Designing a minibinder against a Burkholderiaceae oxidoreductase

An arginine on a target loop places a positive charge amid the aromatic rings and prolines of this site. The target is an NAD(P)-dependent oxidoreductase from Burkholderiaceae, and the binder is a helical protein of 93 residues. Every structure and outcome here reflects how a computer model sees the interface, and none is a laboratory measurement.

Target sequence: MRKHDALISDCDNHEERILKILVTGGAGFLGAYIFDALTRAGSEVHAYDRAQVPADLAWVAKGLPDALIHGEIADFASLSSACSSVRPDVIVHAAARVGFEPSLEDPSGFYQTNVMGFVNVCEVARAFGVRKVVLISSNTACHAGVGPVQKETDPAFSIVRANPSAHYGTSKMISEAIGMSYGQFHGIDFRALRVAAVYGFGMRTPLYIKPMIENAVDGLKTTFATGGRMKRDLTHVLDVGRAVAAAVHFDGTQPGQSRVINIAAGNLVSPAEIARIVRDMVPGAEIDIGDTLTPLEEENLKSRVPLDIGMAKNLLGWAPQFQIERGIAEYLETYRNYRES

Starting binder: SRMRDLLFMFDEFEFSEFIAQMMAIVRGDPDLEAEFRRGRRAIYRMYYGDDDDDDDDDDEITDETEESLDALLERIIERFEELKDDDDDDDDN

Backbone model:
């Protein structure tokens, strides 16, 4: 069945009107790929961010620097001005304060940006007639489930322990609740996409897949003494962009269906498997990773389960196209092209 | 470095959980807790890289800093194992 194309072709196109979209956090890793995906899907896309677009992300999303409106989500006047200027049909909210150690040092600042900033998004959406708000949430918003897969129907809140991702995960859980309320009581079409660990060219975190790929291309050695069995759900950034495009164009949720949707690969892959794939793709790559786990790694591994992606398939017609082998090939090729440019 | 290798097994969300775990492990050992507190800034930089808008000149990760963090990690692991397997071995047990 035509999963993505069916969603686009089933949407009632207004023949003379292009969908206008404002992406908050558009200068960030996910934001840039979201901008690119929505632009390729035919939308008029503007970005809103306090930061300038880094060179590598500008290379990925070539129109992004010209479409950037400078501002902070916590600054209601600035956000209102951006919405007045753009008059968006949809806001995709990807802006968030990151850096989990700083969240323990400045909890109120995290909530001011991540929670009150999202309230500002919802308020401008209400004031300017924005029809849909898509929140980029996180798998960390849900922390009370105990099953072998993480489901959207798992309890998000625990009465006996705090969110393990500290104020970041808590802020995402709160933002989901806020968005649901605005959707139900103020008529905004609210959707939340819970993403897992996202990878691809331009990623900002040092997760092992980044040095494994980039060092291999650069002719540099990568060595990890342990961790080869630390499997995880790894989600390709292009698949996240496709999911956002699907959510933006999706029209109508059946009674009883969730507005919170997991976006993930839906399986676990190990660092040892990734190392093998990179070695196969880059002749002469020197990647060594030990198969043992430290006691801390063993403890962490116990909590790693895949995300159930059945709702994304059934509601959005979305499934990942970049499983790990194809995802590594794409990242590797894009990094090579960037280096040579 | 062993600390760097371990950190790179975590995404940014798991990094927060890992820091919280280390804080919990070192609690109740004042010397280790103080050592961890002194090393947290370097751990953060090791994970996220340098940010040039920081005026603090002690932010470069040197070989000496990496060795110190590896020693800290070994002590934390030893305490973690001790806390989990708290059977006292007063004899050849």

That arginine is the target's R232. Edits always name binder residues, and each candidate is compared with the reference, the best design so far.

What happens with F10→L, Y44→R and D51→Y together? Loop residue F10 rests against the target's N300, Y44 in helix 3 meets target E101 and P102, and loop residue D51 has no stable contact.

Prediction: The candidate comes out far behind, with no reliable placement on the target. Losing either aromatic ring may matter, but the edits cannot be separated.

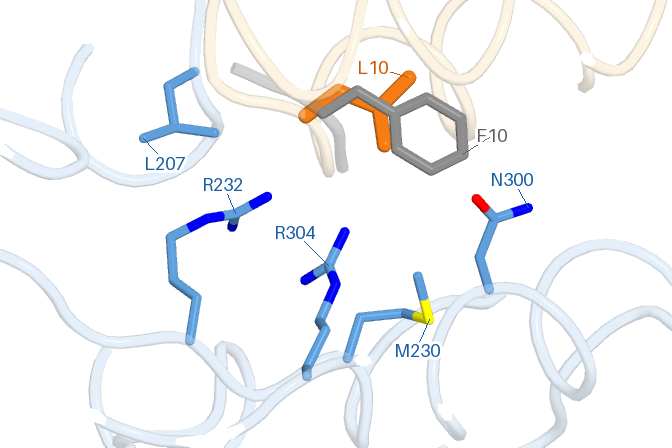
F10→L near target N300, R232 and R304, with the old side chain gray, the new one orange and target residues blue. The close-ups each come from a single predicted structure, whose polar contacts are dashed; the text counts only contacts that most of the models share.

How do E17→M, I25→L and Y48→D fare? In helix 2, E17 lies against target P164 and I25 grazes L296; in helix 3, Y48 covers target G99.

Prediction: The modelled interface deteriorates. M17 and L25 keep their predecessors' contacts, while D48 has no lasting partner. The lost tyrosine packing is a plausible but unproven cause.

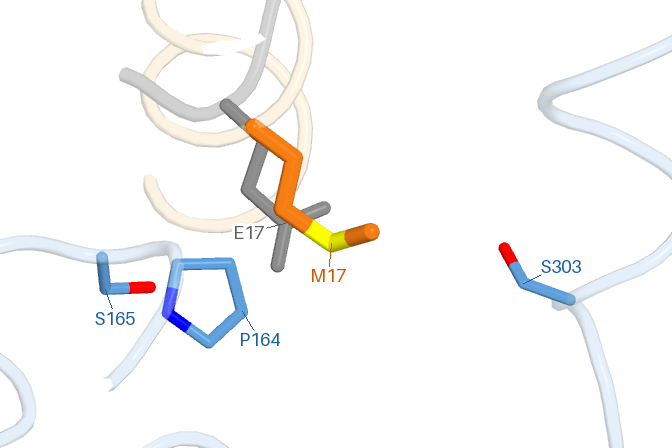
E17→M beside target P164, S165 and S303.

What about E17→G alone, removing the side chain that lies against target P164?

Prediction: The candidate comes out far ahead and becomes the reference. G17 only brushes target P164, S165 and A166. Binder Q21 gains a hydrogen bond to target N300 and binder R40 a salt bridge to E105, although binder F13 leaves T140. Shedding a long side chain may let helix 2 settle better against this loop.

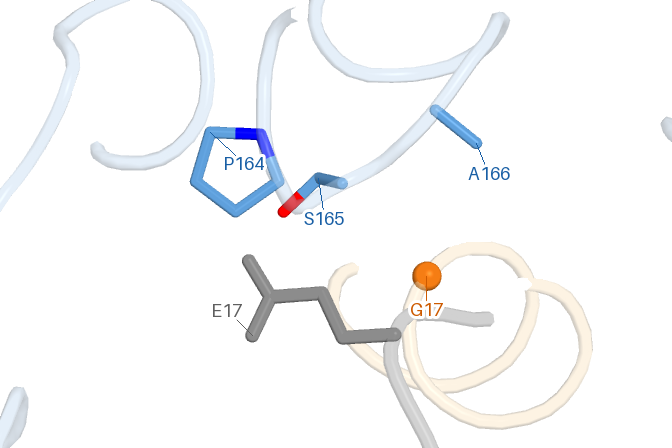
E17→G next to target P164, S165 and A166.

What follows from E14→L, R40→Y and Y47→F? E14 in helix 2 forms salt bridges with target R232 and R304. In helix 3, R40 pairs with target E105, and Y47 leans on T205 and P206.

Prediction: These edits are expected to hurt badly, and the model finds no dependable binding arrangement. Removing charge pairs on separate helices could explain this, though no edit is isolated.

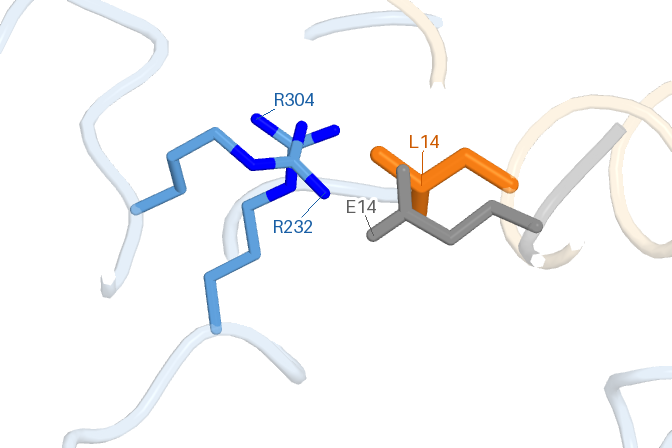
E14→L near target R232 and R304, with the candidate overlaid on the earlier design's pose.

How does the binder respond to D11→V, F13→W and R40→K? Loop residue D11 touches target A197 and forms a salt bridge with R232. F13 in helix 2 sits against target Y168, and R40 pairs with E105.

Prediction: The modelled interface deteriorates sharply, leaving no trustworthy pose. Valine cannot balance an arginine's charge and tryptophan may be too bulky, but the cause remains open.

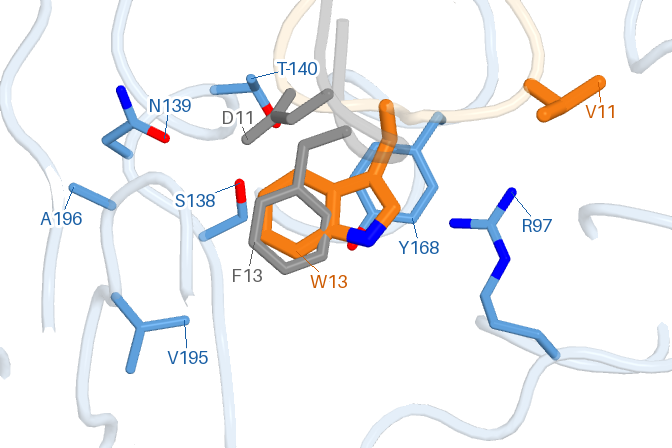
F13→W and D11→V near target S138, T140 and Y168, with the candidate overlaid on the earlier design's pose.

What does D5→G do? D5, in helix 1, rests on target F224 and hydrogen-bonds to the backbone of A225.

Prediction: This candidate falls far behind. Both contacts vanish, and binder D11 loses its packing against target R232. A backbone hydrogen bond from G5 to target Y208 and a contact between binder F8 and P211 do not compensate. Aspartate probably anchors helix 1, which glycine may also loosen.

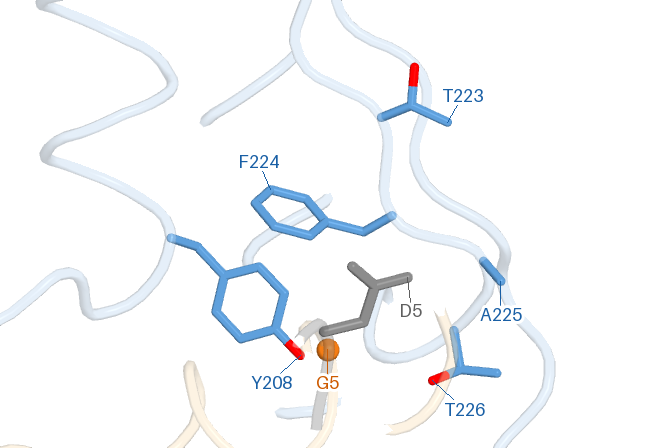
D5→G beside target Y208, F224 and A225.

What changes with F8→W? F8, in helix 1, nestles against target P206 and F224, and its backbone hydrogen-bonds to that of Y208.

Prediction: The candidate finishes about level, so F8 stays. W8 keeps those contacts and reaches target P211, while small gains and losses appear elsewhere. Either ring seems to suit this nonpolar patch.

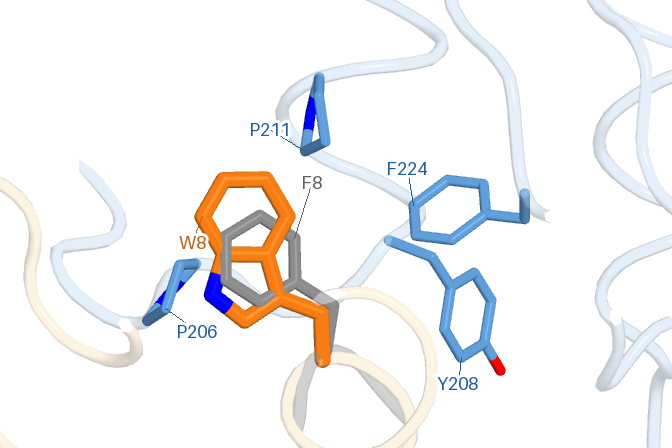
F8→W among target P206, Y208, P211 and F224.

Where do Y44→A, Y47→T and G49→W lead? Y44 lies on target P102 and Y47 on T205 and P206, while loop residue G49 has no regular partner.

Prediction: The modelled interface deteriorates greatly. A44 merely skims target E101 and T47 loses contact, though W49 packs against and hydrogen-bonds to T205. Binder F8 loses its backbone bond to target Y208, and binder M9 leaves F224 and G227. Removing the tyrosines may unsettle the wider interface, but the added tryptophan could also contribute.

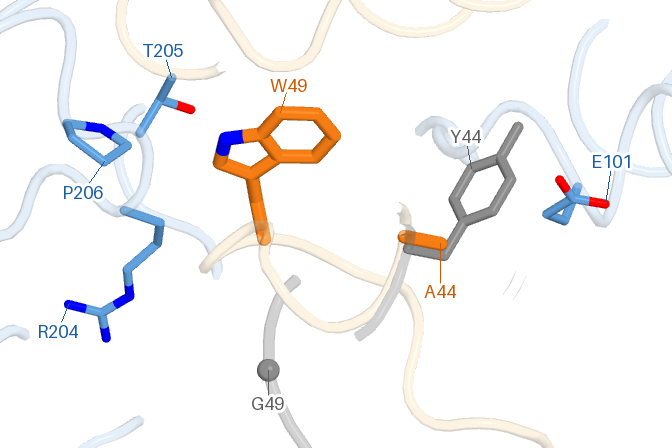
G49→W and Y44→A near target E101, T205 and P206, with the old binder overlaid on the new pose.

How does D51→Y do on its own? In the current reference, D51 touches target F100.

Prediction: Little changes, and the edit is not kept. Y51 only grazes target R204. This points toward F10→L or Y44→R in the first candidate's setback, although the reference has since changed.

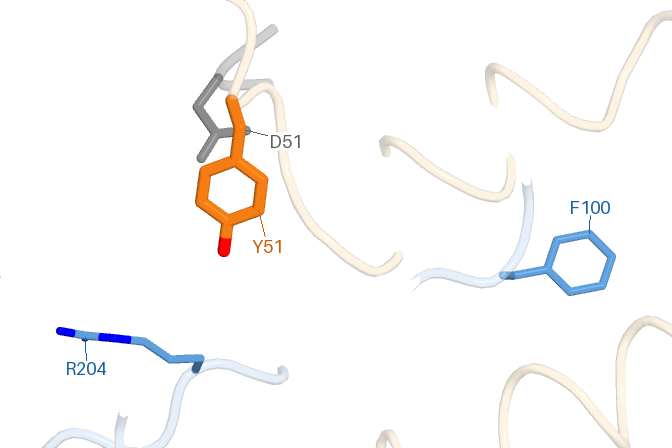
D51→Y near target F100 and R204.

What is the effect of S16→Q? S16, in helix 2, lightly touches target S103, F110, S165, A166 and Y168.

Prediction: The modelled interface holds steady, and the reference stands. Q16 reaches target P102 and Y168 and hydrogen-bonds to the backbone of S103. Added contacts need not bring a predicted advantage.

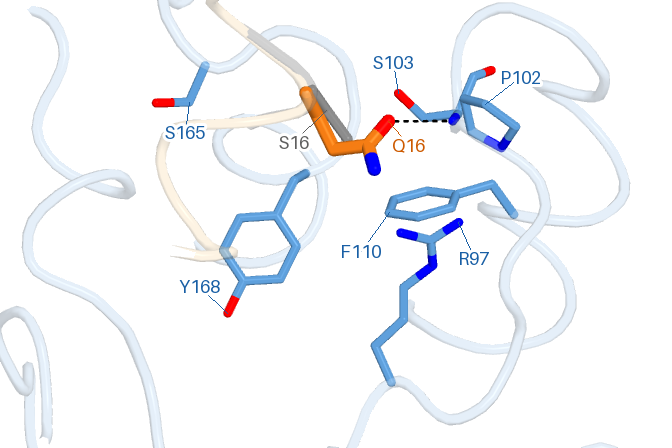
S16→Q among target P102, S103 and Y168.

And S16→Q combined with F13→E and F18→L? Within helix 2, S16 makes those light contacts, F13 rests on target Y168, and F18 on L296.

Prediction: The candidate comes out ahead, and all three edits enter the reference. E13 stays against target Y168 and hydrogen-bonds to it and to S138. Q16 bonds to the backbones of target V98 and S103, while L18 just brushes N300. Glutamate plausibly suits the hydroxyl groups of serine and tyrosine. Since S16→Q alone was neutral, the gain probably needs F13→E or F18→L, but neither can be singled out.

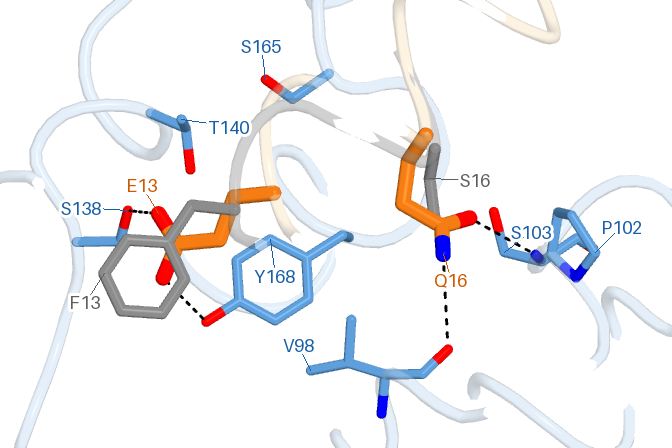
F13→E and S16→Q near target V98, S103, S138 and Y168.

What comes of E14→A, at the residue paired with target R232 and R304?

Prediction: The edit is expected to hurt. A14 scarcely reaches R232, and both salt bridges disappear. Together with the earlier candidate carrying leucine here, this suggests the arginines favor a negative partner.

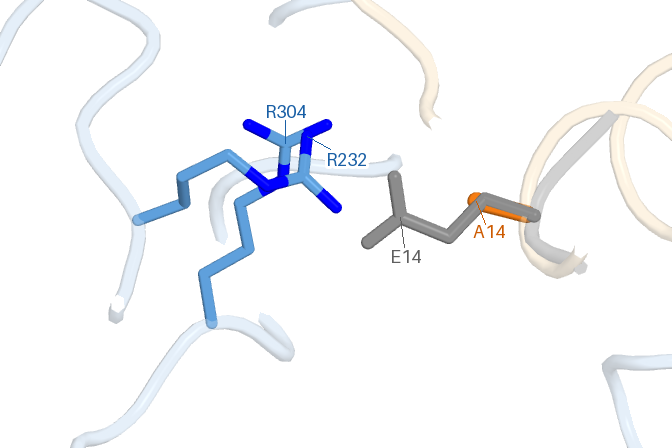
E14→A facing target R232 and R304.

How does F8→W fare in this reference, where F8 still meets target P206, F224 and the Y208 backbone?

Prediction: It is again roughly a tie, and F8 remains. W8 adds target P211 as before, so the extra bulk appears tolerated without being useful.

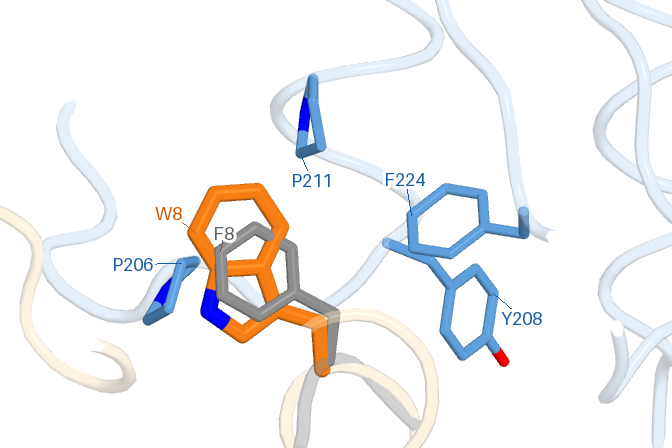
F8→W beside target P206, Y208, P211 and F224.

What do E78→A, E81→L and D92→S bring to helix 4? Only E81 has a consistent target contact, with P295.

Prediction: The candidate draws about even and is not adopted. L81 still rests on P295, and A78 and S92 find no steady partner. These acidic groups seem to contribute little to the interface.

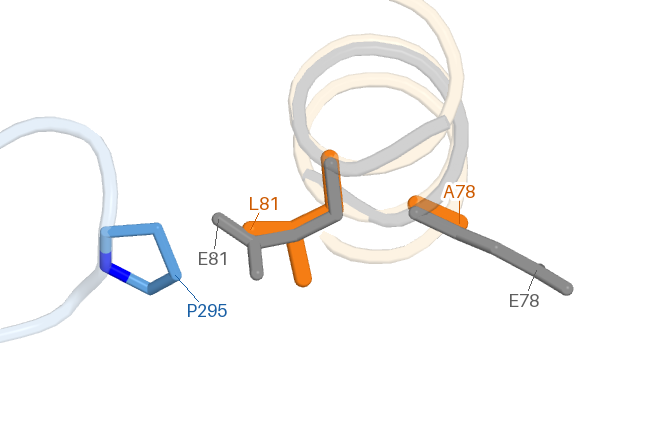
E81→L and E78→A near target P295.

The best design overall carries F13→E, S16→Q, E17→G and F18→L. It comes out far ahead of the start in the prediction, with a confidently modelled interface.

Final binder: SRMRDLLFMFDEEEFQGLIAQMMAIVRGDPDLEAEFRRGRRAIYRMYYGDDDDDDDDDDEITDETEESLDALLERIIERFEELKDDDDDDDDN

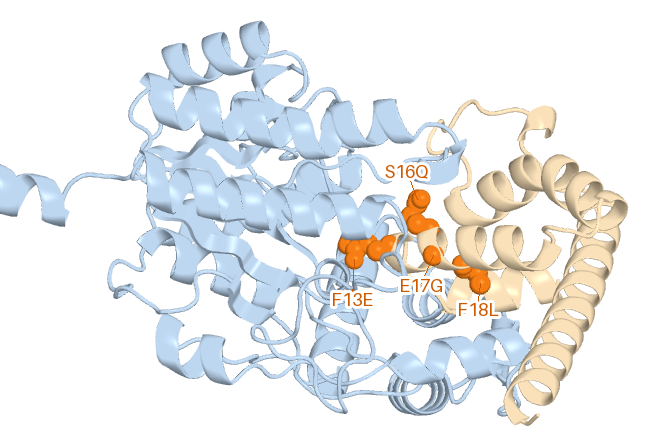
The final complex, with the target pale blue, the binder pale orange and side chains that differ from the start as orange spheres.

For this target, the predictions favor aspartate at binder position 5, beside target F224 and A225, and glutamate at 14, facing R232 and R304. Glycine is favored at 17, next to target P164. Each has support from a single edit.

Less directly, they favor keeping D11 paired with target R232 and R40 with E105, along with F10 and the tyrosines at 44, 47 and 48. Hydrogen-bonding side chains at 13 and 16 fit near target S138, Y168 and the S103 backbone, as part of a set with L18. Position 8 accepts phenylalanine or tryptophan. Binder M9 against target Y208 and F224, and I77 and F80 against P295 and L296, provide nonpolar packing that no edit tests.

The predictions argue against removing the acidic anchors, placing a long side chain at 17, or stripping the tyrosines from helix 3.